Substitutions in a minibinder against a glyoxalase family protein

The target is a glyoxalase family protein from Alphaproteobacteria.

Target sequence: MTTQPIVVWAEIPVKDLKTSISFYDSVFGYRTEIDSSAPFAVLNGSTAGVGANLFQSDDTGTRGNVIHFAVDGTCEAAADRVRSAGGQVLGEAVEIPAGRFIMALDLDGNQIGLFQPHAA

Starting binder sequence: SIVNRPLEEMTPEEVRHVHVHFLIGERLALNAGDERRYAEAKRDLAEFRPLKRRYLERRGIKLPQ

Predicted starting complex, target first:
Amino acid sequence: MTTQPIVVWAEIPVKDLKTSISFYDSVFGYRTEIDSSAPFAVLNGSTAGVGANLFQSDDTGTRGNVIHFAVDGTCEAAADRVRSAGGQVLGEAVEIPAGRFIMALDLDGNQIGLFQPHAA
Amino acid sequence: SIVNRPLEEMTPEEVRHVHVHFLIGERLALNAGDERRYAEAKRDLAEFRPLKRRYLERRGIKLPQ
């Protein structure tokens, strides 16, 4: 098996979901639809590689994209390294069938995901 | 349960991150050509979406329509 990509997903905050869907579809040729369960839309252009979604947020002026990274080892060990490096850990691990994750802030306040995939 | 914490204990932001991680799992399975894991990820998302929808409705969060 090949190694995981460094980045496994990106979330992009937008003020108006429908307008931003139109923007991304127009610029990149996507065919994006709003998720039936959320103010949320997965950008729909290619199934290869790293995915991304738009999410509706009232606070796009101080918040950037949320980048999710694959980690080596456990997400708890990665969270310890975040703390030791001066970052901030934003909660406990959440587990789903595909893996486990912890959210954190880097030194500049960017929100990042620490994703631990379950072994294949 | 497909999530190890009740959604009702989470903020809307935390629930969004859970949704994203289901999508990460689906995408990784698809990229690897792992049809079994891909089918499992799709079923898990199908189970998760109505839970998220009800969570947002209970909190009065407007759904995009």

All structures and effects on binding described here come from computation, not from experimental measurement.

How does the starting binder fare with p.His21Leu and p.Leu23Ser in its first helix?

Prediction: The pair is strongly disfavored by the calculation. Binder His21 originally lies against the target's His68, Phe101 and Phe115, and Leu23 against its Trp9, Phe40 and Val42. The candidate has no reliably modelled pose. Small, polar serine may suit that greasy patch poorly, but either substitution could be responsible.

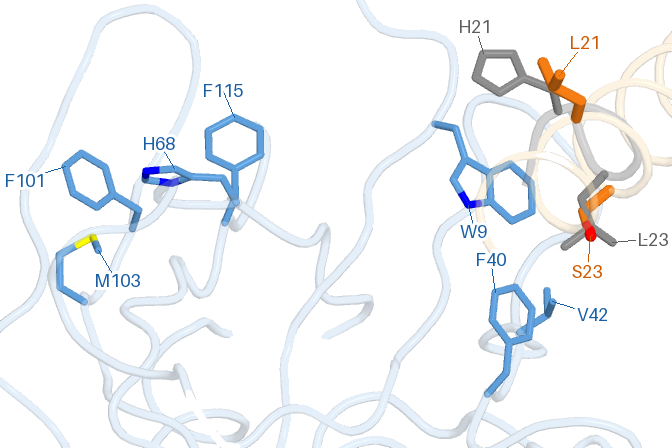
The p.His21Leu and p.Leu23Ser sites near target Trp9, Phe40, His68 and Phe101, with old side chains gray, new ones orange and target residues blue. The close-ups each come from a single predicted structure, whose polar contacts are dashed; some don't hold up in repeat predictions, and the text doesn't count them.

What does p.Val20Gln do in the same helix?

Prediction: It is expected to reduce affinity greatly. Binder Val20 nestles among the target's Trp9, Glu11, Phe40 and His68, and with glutamine the binder cannot be placed with confidence. A longer, polar side chain probably fits badly in this largely aromatic site.

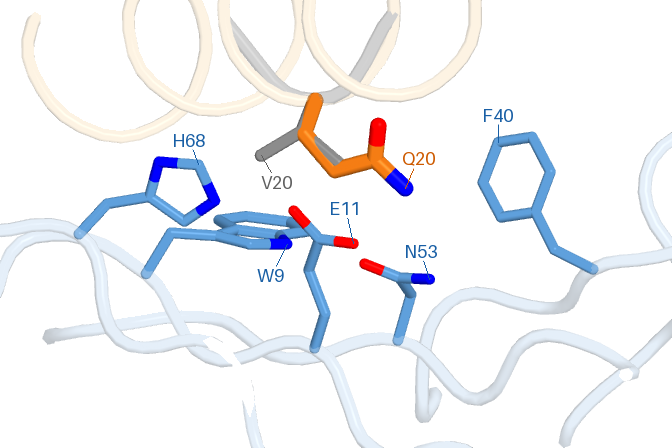
The p.Val20Gln site with target Trp9, Glu11, Phe40, Asn53 and His68.

What follows from combining p.Glu13Tyr and p.Arg27Leu?

Prediction: A large drop in affinity is expected. Binder Tyr13 keeps a hydrogen bond to target Gln111 and packs against Leu90 and Met103, but lacks glutamate's salt bridge to target Arg63. Binder Leu27 trades arginine's hydrogen bond to the target's Ser46 backbone for contact with its Trp9 and Val50. The added packing apparently cannot replace the polar links, though neither substitution is tested alone.

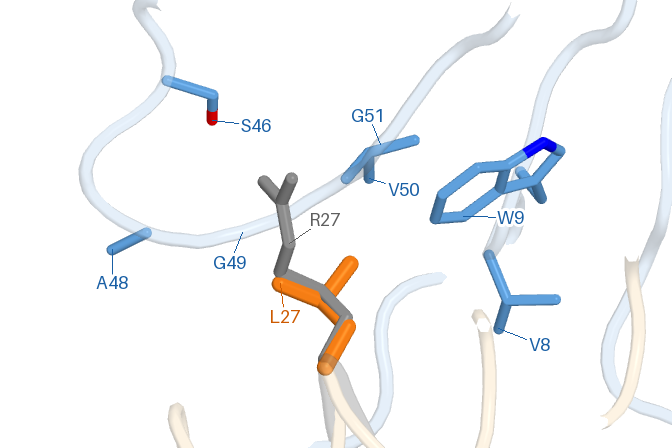
The p.Arg27Leu site with target Trp9, Ser46 and Val50.

How does the calculation judge p.Asn4Ser in the binder's N-terminal loop?

Prediction: It is favored, and this candidate becomes the working design. Serine preserves asparagine's hydrogen bonds to the backbone of target Glu95 while giving up contact with Val94. Binder Met10 now touches that valine, and binder Ile2 reaches target Pro97. The smaller side chain may let the loop settle more closely along the target.

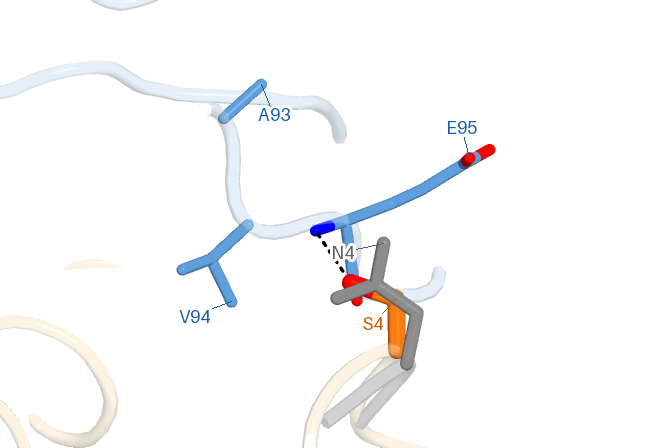
The p.Asn4Ser site with target Ala93, Val94 and Glu95.

With Ser4 in place, what is the effect of p.His19Lys?

Prediction: The calculation strongly disfavors it. Like histidine, lysine in this first-helix position touches target Phe40, and it adds a salt bridge to Asp35 and a hydrogen bond to Ser37. Binder Lys52 loses contact with target Ala38, but the contacts do not clearly explain so large a setback. Extra polar bonds are no guarantee of improvement.

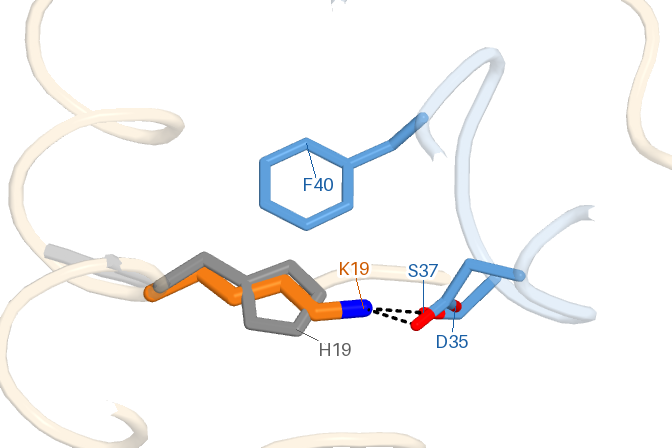
The p.His19Lys site with target Asp35, Ser37 and Phe40.

What happens with p.Leu63Val in the binder's C-terminal loop?

Prediction: Affinity is expected to stay about the same, and Leu63 is retained. Leucine only grazes the target's Ser37, Ala38 and Pro39, while valine rests on Ser37. This peripheral position seems to accept either hydrophobic side chain.

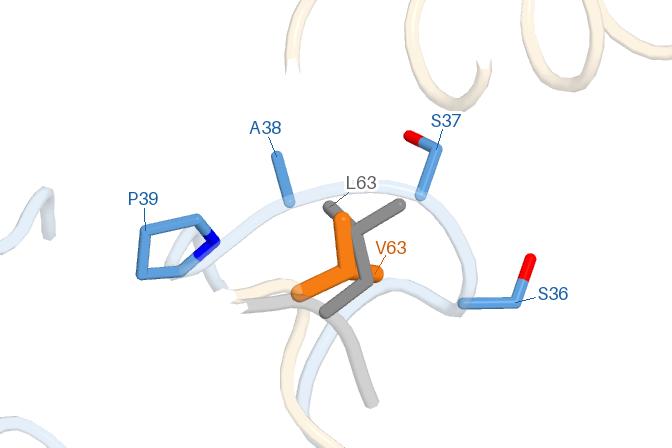
The p.Leu63Val site with target Ser36, Ser37, Ala38 and Pro39.

How does p.Val3Pro affect the working design?

Prediction: It is expected to reduce affinity. Binder Val3 sits against target Ile96, whereas proline merely brushes the target's Val94, Glu95 and Ile96. The lost hydrophobic contact may matter, as may proline's restriction of the backbone beside the hydrogen bonds of binder Ser4.

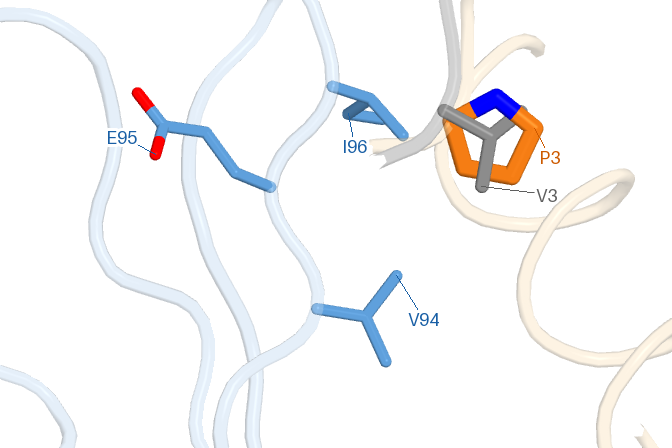
The p.Val3Pro site with target Val94, Glu95 and Ile96.

What if p.His19Lys is paired with p.His21Ala?

Prediction: The pair is disfavored, though less severely than p.His19Lys alone. Binder Lys19 again bridges to target Asp35 and touches Phe40. Binder Ala21 gives up histidine's contacts with the target's His68 and Phe115, keeps Phe101 and gains Ile96. Since only position 21 separates the two candidates, alanine appears to soften the lysine's penalty.

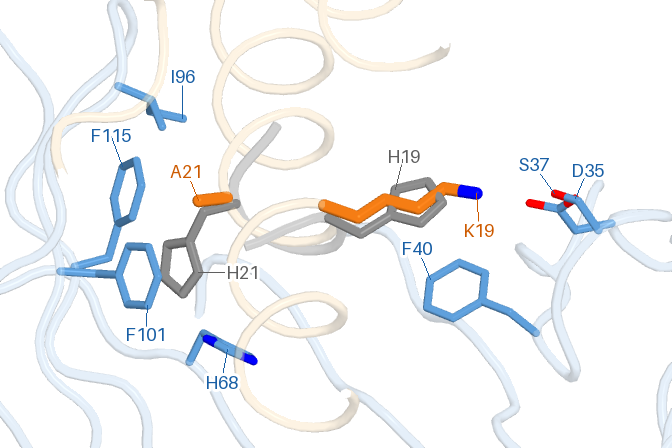
The p.His19Lys and p.His21Ala sites with target Asp35, Phe40, His68, Ile96 and Phe101.

What comes of p.Leu28Lys in the first helix with p.Arg37Glu in the second?

Prediction: Together they are expected to reduce affinity sharply. Binder Leu28 touches the target's Gln4 and Phe115, but lysine keeps only Gln4. Binder Arg37 lies against target Ala120, whereas glutamate finds no stable partner. The salt bridge from binder Glu13 to target Arg63 also disappears. Lost packing and altered charge could both contribute.

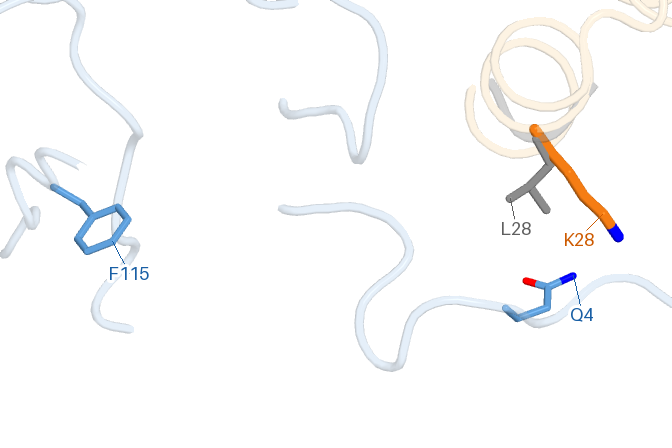
The p.Leu28Lys site with target Gln4 and Phe115.

How are p.Ser4Asp and p.Lys52Gln judged together?

Prediction: They are heavily disfavored. In the working design, binder Ser4 bonds to the backbone of target Glu95, and Lys52, in the second helix, leans on target Ala38. The candidate yields no trustworthy pose. Repulsion between the new aspartate and Glu95 is plausible, but the glutamine's role cannot be separated out.

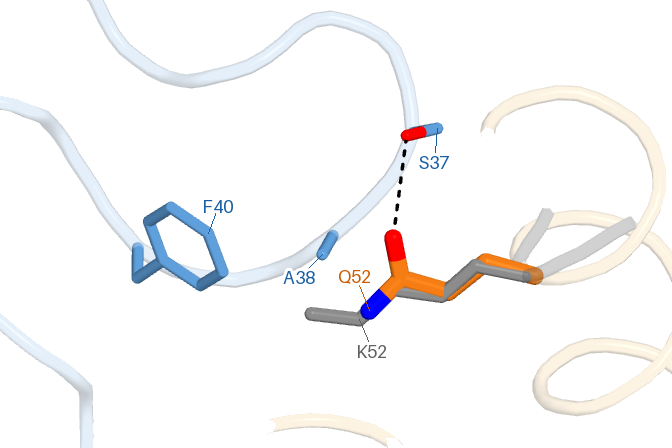
The p.Lys52Gln site with target Ser37, Ala38 and Phe40.

Where do p.Arg5Lys and p.Leu23Tyr leave the binder?

Prediction: Its affinity is expected to fall. Binder Arg5 skims target Val94, while lysine makes no lasting contact, and binder Met10 also loses that valine. Binder Tyr23 keeps leucine's packing on the target's Trp9, Phe40 and Val42 and adds a hydrogen bond to Asp35. The cause might be a looser N-terminal loop or tyrosine's bulk.

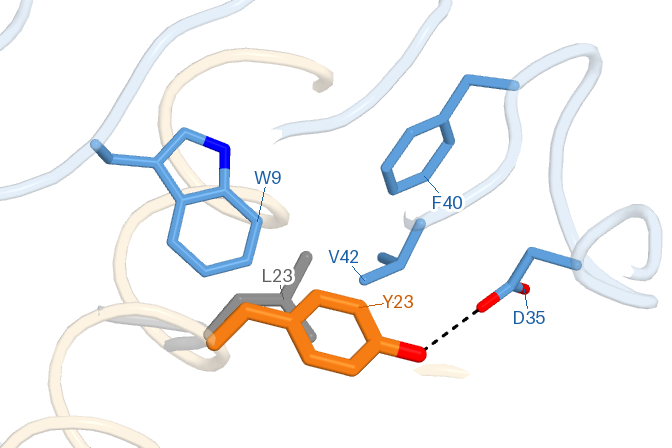
The p.Leu23Tyr site with target Trp9, Asp35, Phe40 and Val42.

What is the outcome of p.Val20Glu with p.Leu23Asn?

Prediction: The calculation disfavors this candidate by a wide margin and finds no dependable pose. Both original side chains cover the target's Trp9 and Phe40. Polar replacements would be costly to bury there, and binder Glu20 would put a negative charge near target Glu11. This agrees with the earlier polar substitutions at these positions, although the pair's effects cannot be separated.

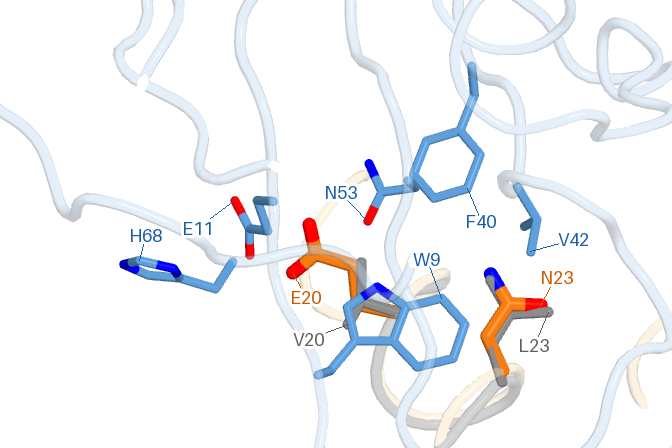
The p.Val20Glu and p.Leu23Asn sites with target Trp9, Glu11, Phe40 and Val42.

How does the first helix respond to p.Phe22Val and p.Leu28Met?

Prediction: A steep reduction in affinity is expected. Binder Phe22 spans the target's Ile96 and Pro97, but valine scarcely reaches Ile96. Binder Met28 retains leucine's contact with target Phe115 and loses Gln4. Removing the broad aromatic ring is a likely contributor, though no candidate isolates it.

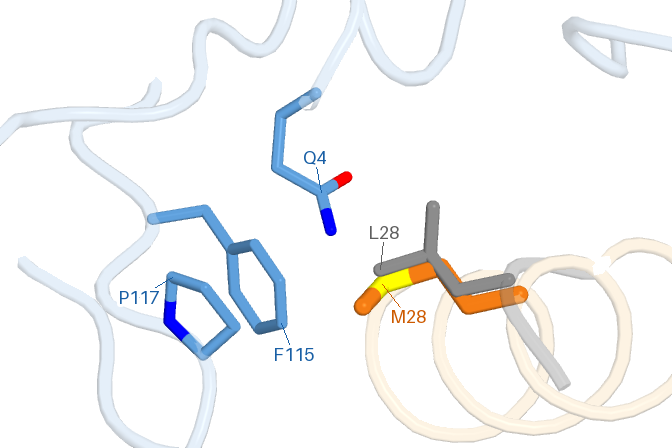
The p.Leu28Met site with target Gln4, Phe115 and Pro117.

What results from p.His21Ala alongside p.Lys52Met?

Prediction: The pair is expected to enhance affinity, and both join Ser4 in the working design. Binder Ala21 again contacts the target's Ile96 and Phe101, where histidine touched His68, Phe101 and Phe115. Binder Met52 lies on target Ala38 as lysine did, but without a charge. Nearby, binder Arg49 gains a hydrogen bond to target Ser37, and binder Leu56 meets target Pro39.

Alanine may seat the first helix more comfortably, consistent with its benefit beside Lys19, and methionine may better suit a nonpolar neighbour. Their separate shares of this gain are unknown.

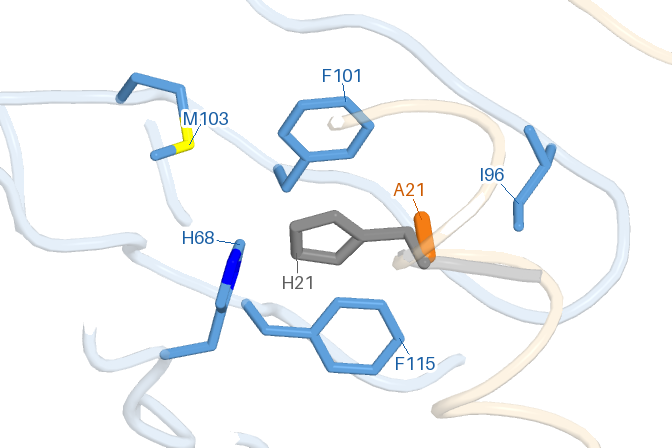
The p.His21Ala site with target His68, Ile96, Phe101, Met103 and Phe115.

On this background, what do p.Leu28Phe and p.Leu56Ile do?

Prediction: They are disfavored by the calculation. Binder Leu28 now makes only glancing contacts, and phenylalanine packs against the target's Val8 and Pro117. Binder Ile56, however, largely loses leucine's contact with target Pro39. Isoleucine's branching near the backbone may suit the second helix less well, or the new ring may be too bulky.

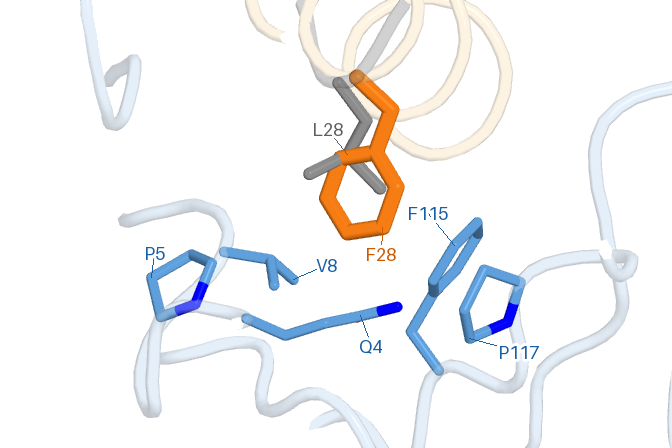
The p.Leu28Phe site with target Val8, Phe115 and Pro117.

What is the effect of p.Ser4Met with p.Arg37Ala?

Prediction: Reduced affinity is expected. Binder Met4 keeps the backbone-to-backbone hydrogen bond with target Glu95 but lacks serine's additional one, and binder Ile2 and Met10 lose their target contacts. Binder Ala37 cannot reproduce arginine's hydrogen bonds to the backbone of the target's His118 and Ala119, or its packing on Ala120. Either loss could account for the result.

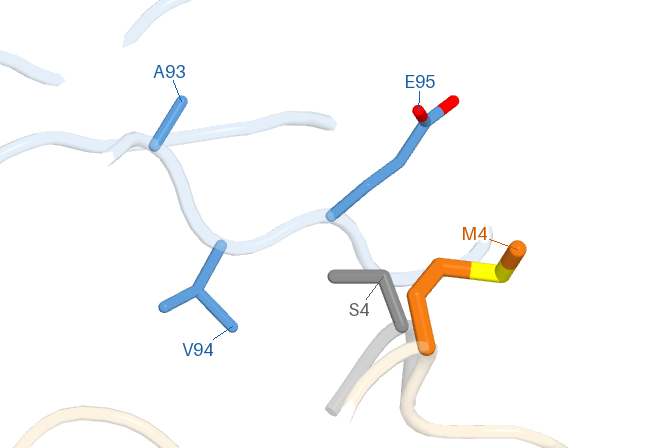
The p.Ser4Met site with target Ala93, Val94 and Glu95.

How does p.Arg49Asn in the second helix fare?

Prediction: The calculation is essentially indifferent, so Arg49 stays. Asparagine still touches target Ser37 but loses arginine's hydrogen bond to it and the salt bridge to target Asp35. Those bonds may be worth little if exposed to water, or small packing shifts elsewhere may compensate.

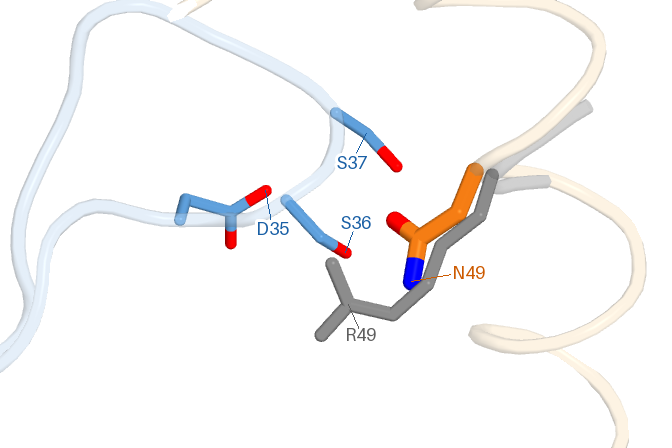
The p.Arg49Asn site with target Asp35, Ser36 and Ser37.

The best design overall carries p.Asn4Ser, p.His21Ala and p.Lys52Met. The calculation strongly favors it over the starting binder and models its interface with confidence.

Final binder sequence: SIVSRPLEEMTPEEVRHVHVAFLIGERLALNAGDERRYAEAKRDLAEFRPLMRRYLERRGIKLPQ

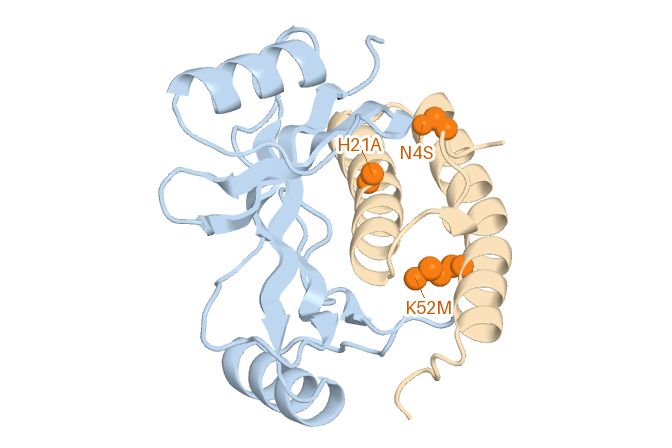
The final complex, with the target pale blue, the binder pale orange and side chains that differ from the start as orange spheres.

The predictions favor a binder whose first helix presents nonpolar side chains to the target's aromatic strand residues. Binder Val20, Leu23 and Ile24 gather around target Trp9, while Ala21 and Phe22 meet the region of target Ile96. The favored pattern is compact and nonpolar at 20, small at 21, aromatic at 22 and aliphatic at 23, although the evidence for the last three comes from candidates with paired substitutions.

Around this core, the predictions favor binder Val3 and a small hydrogen-bonding Ser4 beside target Glu95, with Met52 and Leu56 against the target's Ala38 and Pro39. They also support keeping binder Glu13 opposite target Arg63, Arg37 at the target's C-terminal backbone, and Arg27 and Leu28, though none of these is varied alone. Binder positions 49 and 63 tolerate the replacements tried.

The calculation argues against polar or charged side chains at binder position 20, proline at 3 and lysine at 19, even though that lysine forms a salt bridge. Less directly, it warns against small polar residues at 23 and an acidic one at 4.